The target is a CYTH domain-containing protein from Meloidogyne, possibly a single domain of it.

Target sequence: MPKNIEIKAKIPSKQKVENYHNLLTQSCGQAEIIHQHDTFFNTEKGRLKLREFFGDEQKKKEPELIFYERNDQNGPKLSDFTQVKLGNKSEGIKEVLSCAYGVKGCVRKKRTLYIYQTQTRVHIDEVENLGDFIEIEVCLRENQTEKEGKEILINLSKYLDISNNDLIEVAYLDLLSK

Starting minibinder: MSKEMAFMMMGMLNGMMNMLGDRLFEIERSGDSSPEARMMKSMLRQMIRMLQEQFKELPKFLQQLQ

Predicted structure:
């Protein structure tokens, strides 16, 4: 499975949201807009979520079942996850898991995705009932070390002027539970 | 070169890098260790590096227009 180095930050104002879009459009061109609904299930370890995609999409996105361990660091961190694409069985699987484990909560968001220089995904997320967030994910290539990935992420974060005071280490679900 | 042309070139270079990177990532995920796959990956990495060098000159040019 691919390994990512990532950070996530709150965007403190709508003006800053606009500034991020301007900078990223200049560097990346046109973005992709993705509407996501994540259902989280109660598990003893880690996070288990089923991700669904909504809207009148020109390209079909398969629902996904995703498991990952929490990492509560601020700043650049390695992210490991396991995922399975569900195809047309996703509603049945969602029901089975909901009955077996119960639903911990849901997160709905509008994600604007920019691909920066092939391996870096920058997300501007409008999260329902929570606010606006920016996430940078560097997908490590097989010939790159974790240190090289962190350097890519730090350089882009500096270019975008992401404040350390805005960094968050928790999932949107956790913020919504507070 | 105008400001608008520089932005257009940045987007175009980024798009070209993304296309090459998609191909590179596909080969890496495949696990293909053949000499042909190794040669293709090396060439794609080199092409991406060349485009990255061209890309980084455009922000410098844009600063000179200020």
């Amino acid at each position: 499975m691919p390994k990512n180095i990532e950070i996530k930050a709150k965007i403190p104002s709508k003006q800053k949201v606009e500034n991020y879009h301007n900078l990223l459009t200049q560097s990346c061109g046109q973005a992709e807009i993705i509407h996501q609904h994540d259902t989280f299930f109660n598990t003893e370890k880690g996070r288990l979520k089923l991700r669904e995609f909504f809207g009148d999409e020109q390209k079909k996105k398969e629902p996904e079942l995703i498991f990952y361990e929490r990492n509560d660091q601020n700043g650049p961190k390695l992210s490991d996850f396991t995922q399975v694409k569900l195809g047309n069985k996703s509603e049945g699987i969602k029901e089975v898991l909901s009955c077996a484990y119960g639903v911990k909560g849901c997160v709905r968001k509008k994600r604007t995705l920019y691909i920066y220089q092939t391996q870096t995904r920058v997300h501007i997320d409008e999260v329902e009932n929570l606010g606006d967030f920016i996430e940078i994910e560097v997908c490590l290539r097989e010939n790159q070390t974790e240190k090289e990935g962190k350097e890519i992420l730090i350089n882009l974060s500096k270019y975008l002027d992401i404040s350390n005071n805005d960094l968050i280490e928790v999932a949107y679900l956790d913020l919504l539970s507070k | 070169m105008s400001k608008e042309m520089a932005f257009m070139m940045m987007g175009m270079l980024n798009g070209m890098m993304n296309m090459l990177g998609d191909r590179l990532f596909e080969i890496e995920r495949s696990g293909d260790s053949s000499p042909e796959a190794r040669m293709m990956k090396s060439m794609l990495r080199q092409m991406i590096r060349m485009l990255q060098e061209q890309f980084k000159e455009l922000p410098k040019f844009l600063q000179q227009l200020q």

Every structure and outcome here is a computed prediction, and no affinity has been measured.

## Step 1: positions 17, 28 and 45

What happens if the binder changes methionine 17 to arginine and glutamate 28 to methionine in helix 1, and arginine 45 to tyrosine in helix 2?

Result: The variant ranks far lower, so the starting design remains the parent sequence. The model cannot place it reliably, leaving only the old contacts to reason from. Met17 rests against target Gln117, and Arg45 forms a salt bridge with target Glu142. Losing these may outweigh any relief from removing Glu28, whose negative charge lies near that same glutamate.

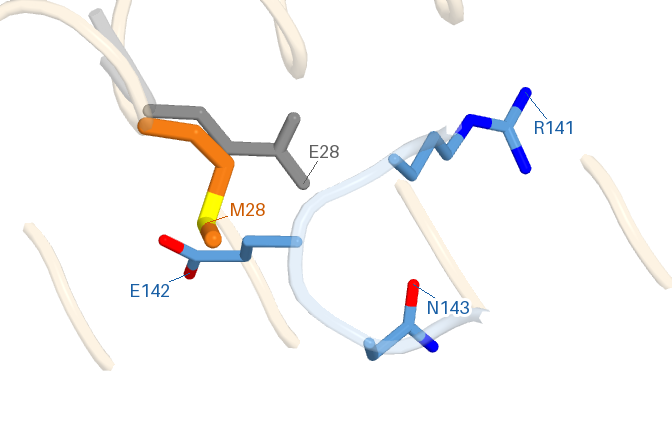
Glutamate 28 to methionine, overlaid on the parent's pose near target Arg141, Glu142 and Asn143, with the old side chain gray, the new one orange and target residues blue. These views use one predicted model apiece and draw its polar contacts as dashes; the text follows the consensus of the predictions, so the two can differ.

## Step 2: positions 22, 24 and 25

How does helix 1 respond to aspartate 22 to glutamate, leucine 24 to lysine and phenylalanine 25 to methionine?

Result: These mutations are expected to hurt badly and are dropped. No dependable complex emerges. Binder Asp22 and Phe25 only graze the target, but Leu24 lies against target Arg141, where a lysine could bring two positive charges together.

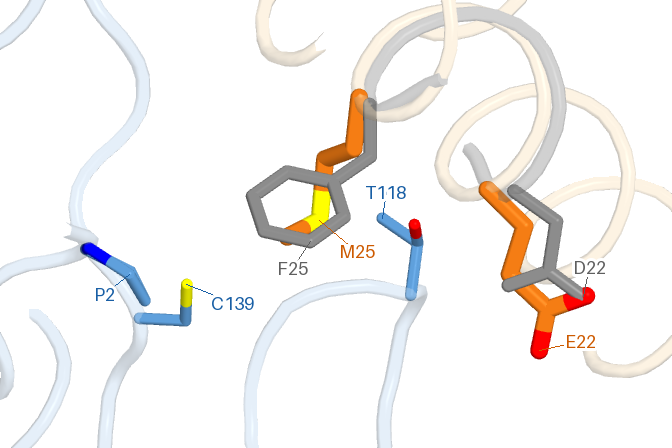
Phenylalanine 25 to methionine and aspartate 22 to glutamate, overlaid on the parent's pose with target Pro2, Thr118 and Cys139.

## Step 3: positions 22, 28 and 45

What about aspartate 22 to proline, glutamate 28 to alanine and arginine 45 to leucine?

Result: By the model, this binder is much less likely to bind, and the parent stays. Its placement is uncertain. Leucine cannot replace the salt bridge from Arg45 to target Glu142, and proline, lacking a backbone amide hydrogen, may disrupt helix 1.

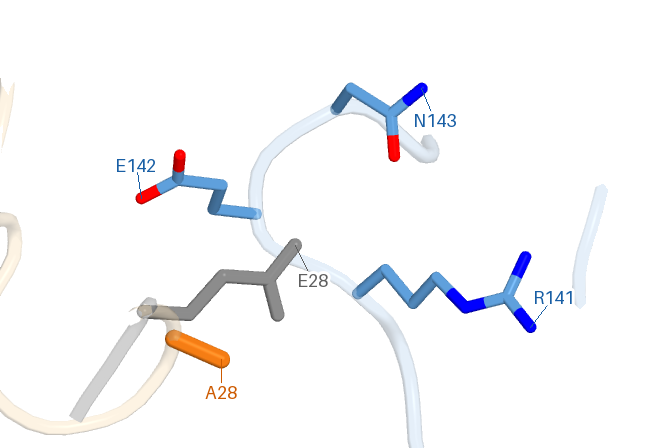
Glutamate 28 to alanine, superimposed on the parent's pose beside target Arg141, Glu142 and Asn143.

## Step 4: positions 14, 28 and 55

How do asparagine 14 to phenylalanine and glutamate 28 to alanine fare alongside phenylalanine 55 to methionine in helix 2?

Result: The set is predicted to diminish binding sharply and is discarded, with no trustworthy pose. Binder Asn14 hydrogen-bonds to the backbone of target Ile115 and Gln117, which a phenyl ring cannot do. Methionine may also fit less well than Phe55 against target Ser27 and Tyr116.

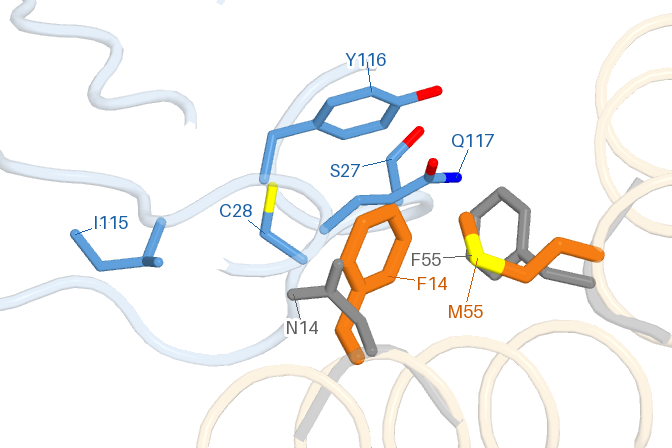
Asparagine 14 to phenylalanine and phenylalanine 55 to methionine, overlaid on the parent's pose with target Ser27, Cys28 and Ile115 to Gln117.

## Step 5: positions 7, 28 and 55

What follows from phenylalanine 7 to glutamine in helix 1, with glutamate 28 to aspartate and phenylalanine 55 to glutamine?

Result: The design ranks far below the parent, which is retained. The model finds no convincing arrangement. Binder Phe7 and Phe55 cover the neighboring helical residues Gln26 and Ser27 of the target, and flexible, polar glutamines probably make poor substitutes for those rings.

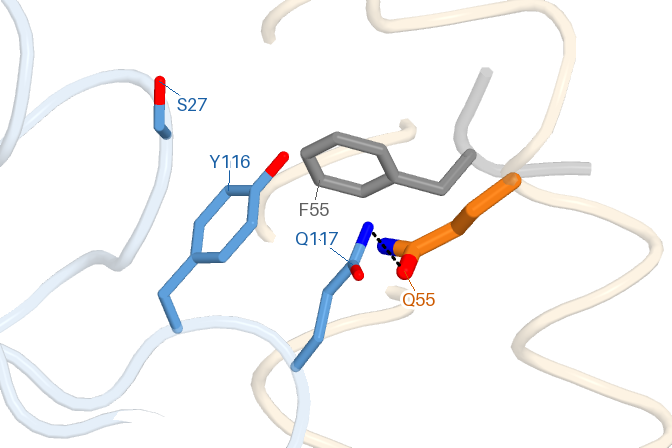
Phenylalanine 55 to glutamine, with target Ser27, Tyr116 and Gln117.

## Step 6: positions 7, 22 and 52

Does it help or hurt to combine phenylalanine 7 to lysine, aspartate 22 to histidine and, in helix 2, glutamine 52 to tyrosine?

Result: It is expected to hurt greatly, so nothing is kept. Without a reliable pose, the cause is uncertain. The binder gives up the ring beside target Gln26, and a rigid tyrosine may not reproduce the hydrogen bond from Gln52 to target Gln117.

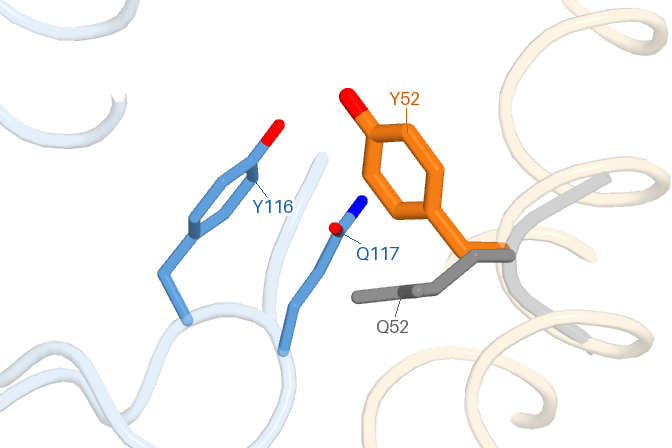
Glutamine 52 to tyrosine, laid onto the parent's pose near target Tyr116 and Gln117.

## Step 7: positions 45, 52 and 55

How does helix 2 take arginine 45 to leucine, glutamine 52 to threonine and phenylalanine 55 to methionine?

Result: Predicted binding is greatly diminished, and the parent stands. The variant has no settled placement. Leucine removes a charge partner for target Glu142, threonine may be too short to reach target Gln117, and the ring against target Tyr116 is gone.

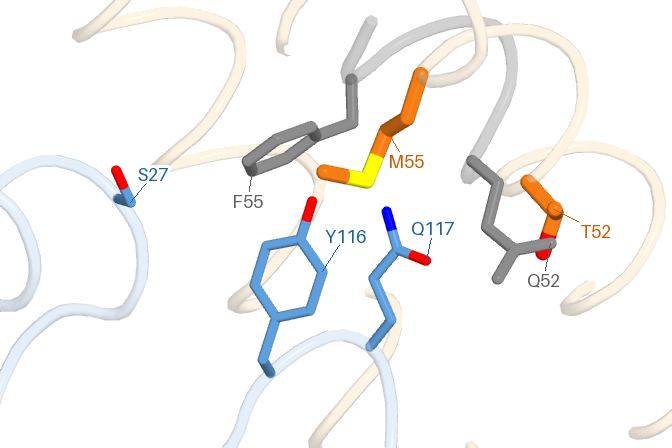
Phenylalanine 55 to methionine and glutamine 52 to threonine, beside target Ser27, Tyr116 and Gln117.

## Step 8: positions 25, 52 and 60

What comes of phenylalanine 25 to aspartate, glutamine 52 to arginine and, also in helix 2, lysine 60 to glutamate?

Result: This variant ranks higher and becomes the parent sequence. Where binder Phe25 only brushed target Cys139, Asp25 forms a salt bridge with target Arg141. The long Arg52 keeps a hydrogen bond to target Gln117, adds others to its backbone and to target Gln119, and reaches target Ile152. Position 60 has no lasting contact before or after.

The binder also shifts: Phe7 meets target Leu23 and Met10 meets target Tyr116 and Tyr159, while Lys41 loses its salt bridge to target Glu142. The new polar contacts plausibly explain the gain, though neither mutation is tested alone.

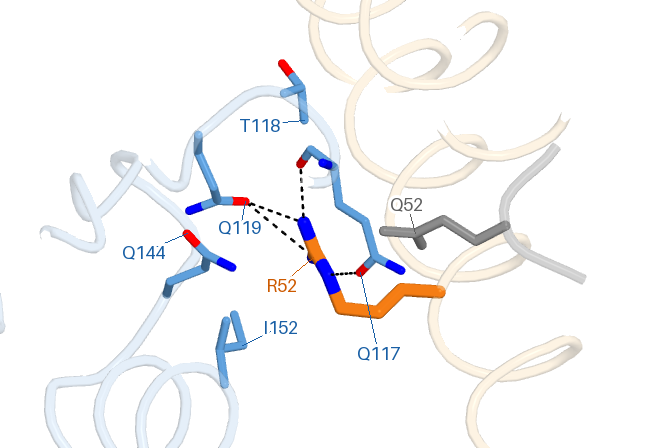
Glutamine 52 to arginine, among target Gln117, Thr118, Gln119, Gln144 and Ile152.

## Step 9: positions 7, 21 and 59

What is the effect of phenylalanine 7 to isoleucine and glycine 21 to tyrosine in helix 1, plus proline 59 to phenylalanine in helix 2?

Result: The model makes binding far less likely, and all three are rejected. No credible pose is found. Binder Gly21 lies close to target Thr118 and Arg141, and Pro59 sits against target Tyr159, so large rings may crowd both sites. Isoleucine also alters the surface offered to target Leu23 and Gln26.

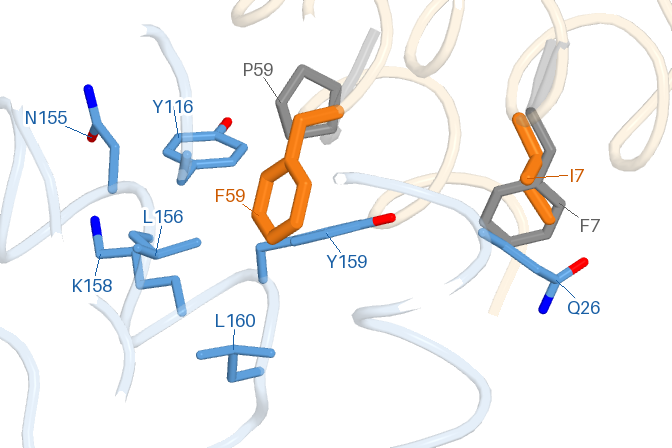
Proline 59 to phenylalanine and phenylalanine 7 to isoleucine, overlaid on the parent's pose with target residues including Gln26, Tyr116, Lys158 and Tyr159.

## Step 10: positions 13, 28 and 49

Where do leucine 13 to histidine and glutamate 28 to arginine in helix 1, with arginine 49 to phenylalanine in helix 2, leave the design?

Result: It ranks much lower, leaving the parent in place. The complex is too uncertain to read, and the old contacts explain little. Arg28 might attract target Glu142 but could repel target Arg141. Binder Leu13 and Arg49 have little or no target contact, so their replacements might disturb the binder's own fold.

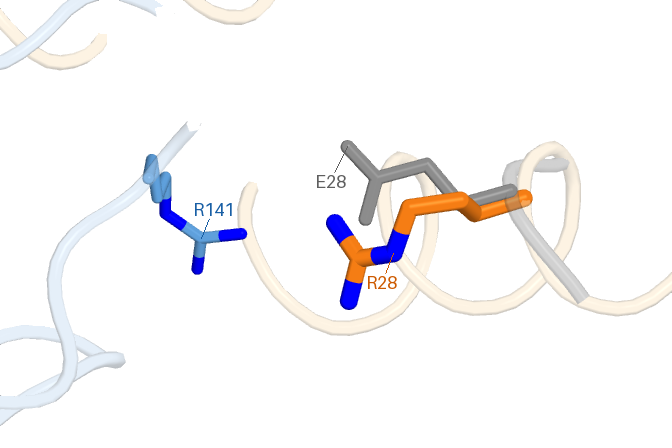
Glutamate 28 to arginine, superimposed on the parent's pose near target Arg141.

## Step 11: positions 45, 52 and 63

What if helix 2 carries arginine 45 to aspartate, arginine 52 to glutamine and glutamine 63 to leucine?

Result: Together they are expected to hurt severely and are set aside. Binder Asp45 pairs with target Arg141 instead of Glu142, while Asp25 and Leu24 lose their hold on that arginine, so one salt bridge seems to displace another. Gln52 bonds to target Gln119 but no longer to Gln117. Leu63 trades a hydrogen bond to the backbone of target Lys158 for contact with target Tyr159.

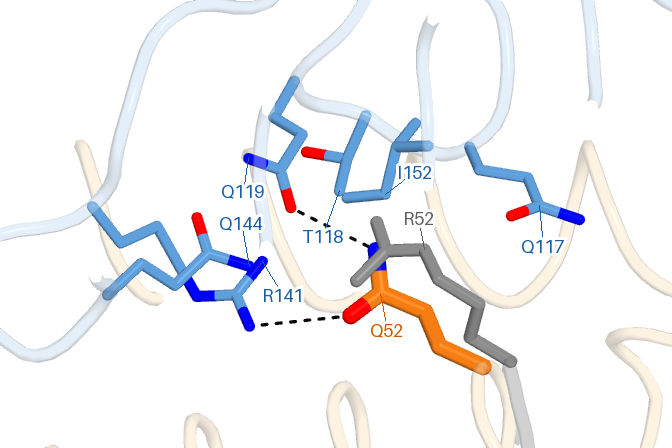
Arginine 52 to glutamine, with target Gln117 to Gln119, Arg141, Gln144 and Ile152.

## Step 12: positions 7, 10 and 52

How do phenylalanine 7 to tyrosine and methionine 10 to alanine, both in helix 1, perform with arginine 52 to asparagine?

Result: They are predicted to diminish binding steeply, and the parent is unchanged. The model cannot settle on a pose. Alanine probably leaves a gap where Met10 meets target Ser27, Tyr116 and Tyr159, and asparagine lacks the reach of Arg52. The effect of tyrosine's extra hydroxyl cannot be separated out.

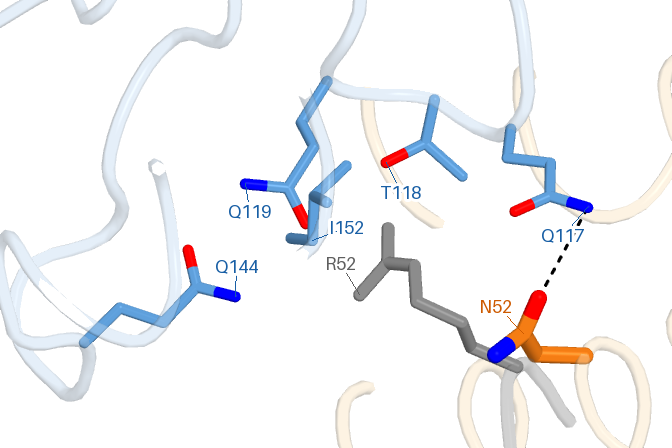
Arginine 52 to asparagine, near target Gln117 to Gln119, Gln144 and Ile152.

## Step 13: positions 24, 63 and 66

What do leucine 24 to tryptophan, glutamine 63 to isoleucine and, in the binder's tail, glutamine 66 to phenylalanine bring?

Result: The variant ranks lower and is not adopted. Binder Trp24 still lies against target Arg141, Ile63 swaps its predecessor's hydrogen bond for packing against target Lys158 and Tyr159, and Phe66 meets target Leu23. However, Arg45 loses contact with target Glu142 and Asn143, which may cost more than the added nonpolar surface returns.

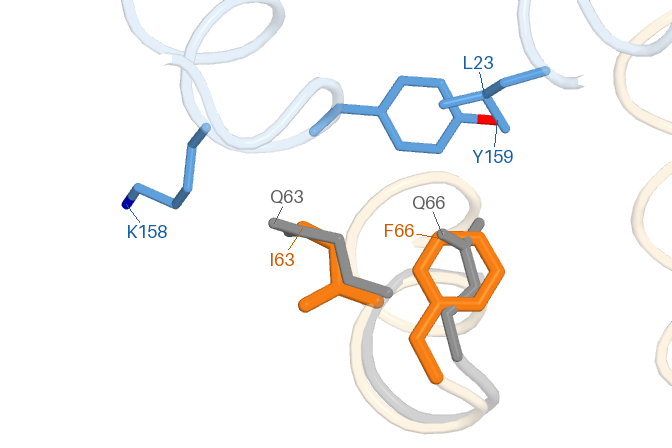
Glutamine 63 to isoleucine and glutamine 66 to phenylalanine, beside target Leu23, Lys158 and Tyr159.

## Step 14: positions 11, 56 and 66

How does the binder fare with glycine 11 to lysine in helix 1, lysine 56 to asparagine in helix 2 and glutamine 66 to arginine?

Result: These mutations are predicted to boost binding, and all enter the parent sequence. Binder Gly11 only skimmed the target, whereas Lys11 lies along target Gln26 and Gly29. Replacing glycine may also steady the helix. Asn56 hydrogen-bonds to target Gln117, where Lys56 had no regular partner, while Arg66 makes no stable contact. Elsewhere, target Tyr116 gains binder Phe55 and loses Met10.

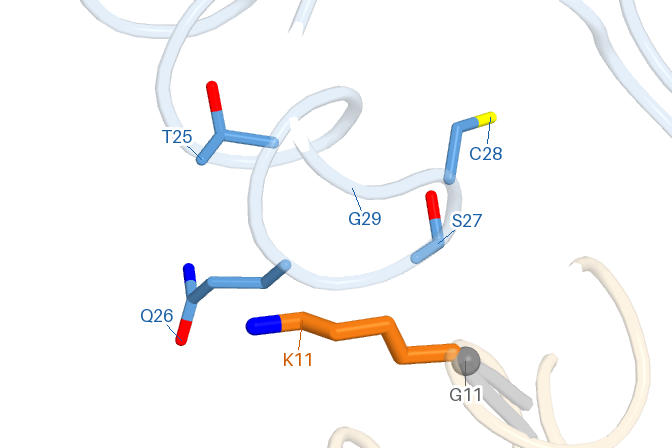
Glycine 11 to lysine, alongside target Thr25 to Gly29.

## Step 15: positions 25, 52 and 55

What happens with aspartate 25 to glutamine, arginine 52 to histidine and phenylalanine 55 to threonine?

Result: Binding becomes much less likely by the model, so the parent is kept. No reliable structure results. Neutral glutamine cannot form the salt bridge to target Arg141, histidine probably cannot span target Gln117 and Gln119, and threonine offers target Tyr116 far less surface.

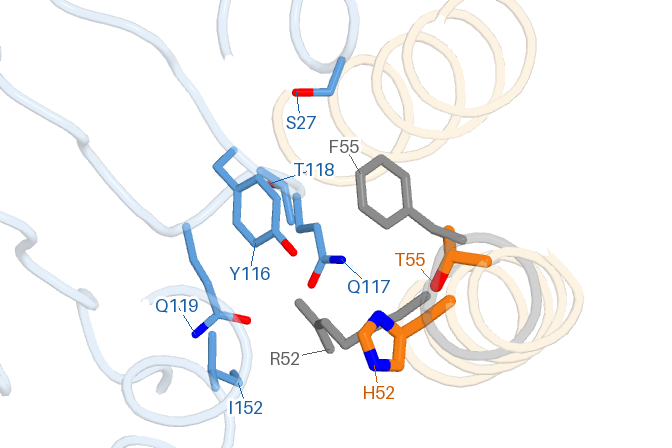
Arginine 52 to histidine and phenylalanine 55 to threonine, overlaid on the parent's pose with target Ser27, Tyr116 to Gln119 and Ile152.

## Step 16: positions 11, 59 and 63

What is the outcome of lysine 11 to isoleucine, proline 59 to valine and glutamine 63 to leucine?

Result: The combination is expected to help and gives a new parent sequence. Binder Ile11 keeps lysine's contacts with target Gln26 and Gly29, suggesting that charge is unnecessary there. Val59 stays against target Tyr159 and may make helix 2 more regular than proline allows. Leu63 packs against target Lys158 and Tyr159, which Gln63 now only brushes in the parent, and binder Leu62 joins in at the tyrosine. Leu63 also appears in step 11, so its company evidently matters.

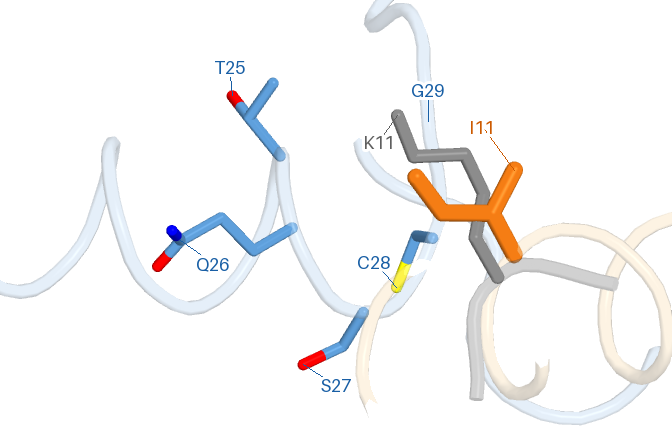
Lysine 11 to isoleucine, next to target Thr25 to Gly29.

## Step 17: positions 18, 28 and 63

How do asparagine 18 to valine and glutamate 28 to lysine in helix 1 combine with leucine 63 to phenylalanine?

Result: The design ranks far lower and is dropped, with no dependable pose. Valine's side chain cannot reproduce the hydrogen bond from Asn18 to the backbone of target Thr118. Phenylalanine may fit poorly at target Lys158 and Tyr159, and any attraction between Lys28 and target Glu142 fails to rescue the set.

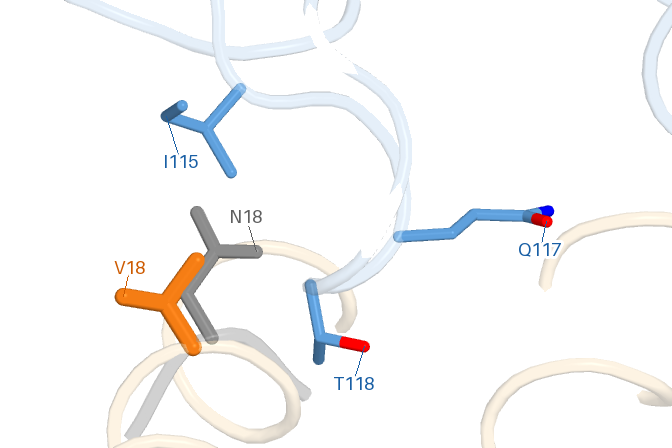
Asparagine 18 to valine, with target Ile115, Gln117 and Thr118.

## What the predictions favor

The best design comes from step 16 and carries the mutations of steps 8, 14 and 16, with isoleucine superseding lysine at position 11. It ranks far above the start, and its modelled interface is confident.

Final sequence: MSKEMAFMMMIMLNGMMNMLGDRLDEIERSGDSSPEARMMKSMLRQMIRMLREQFNELVEFLLQLR

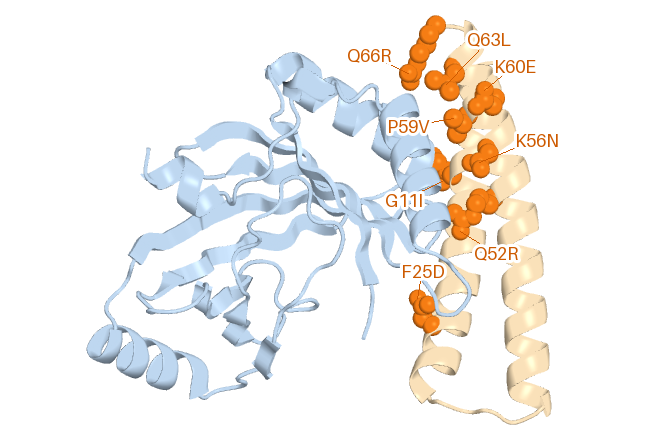
The whole final complex, with the target pale blue, the binder pale orange and side chains that differ from the start as orange spheres.

Because mutations come in groups, preferences at single positions are inferences. Around the target's strand and loop from Ile115 to Gln119, the predictions favor hydrogen-bonding side chains. Binder Asn14 and Asn18 engage the backbone, Asn56 bonds to Gln117, and the long Arg52 reaches Gln117 and Gln119. Met17 and Phe55 pack alongside.

The target's helices favor nonpolar partners: binder Phe7, Met10 and Ile11 along Leu23 to Gly29, and Val59, Leu62 and Leu63 around Tyr159. Its charged loop favors complementary charges, with binder Asp25 and neighboring Leu24 at Arg141, and binder Lys41 and Arg45 at Glu142.

The predictions argue against shortening Arg52, removing the charge of Arg45, replacing Phe7 or Phe55, or putting nonpolar residues at binder positions 14 and 18. Added aromatic bulk appears only in lower-ranked variants. Even binder Glu28, despite its like charge beside target Glu142, is best left alone on this evidence, since every set that changes it ranks far lower.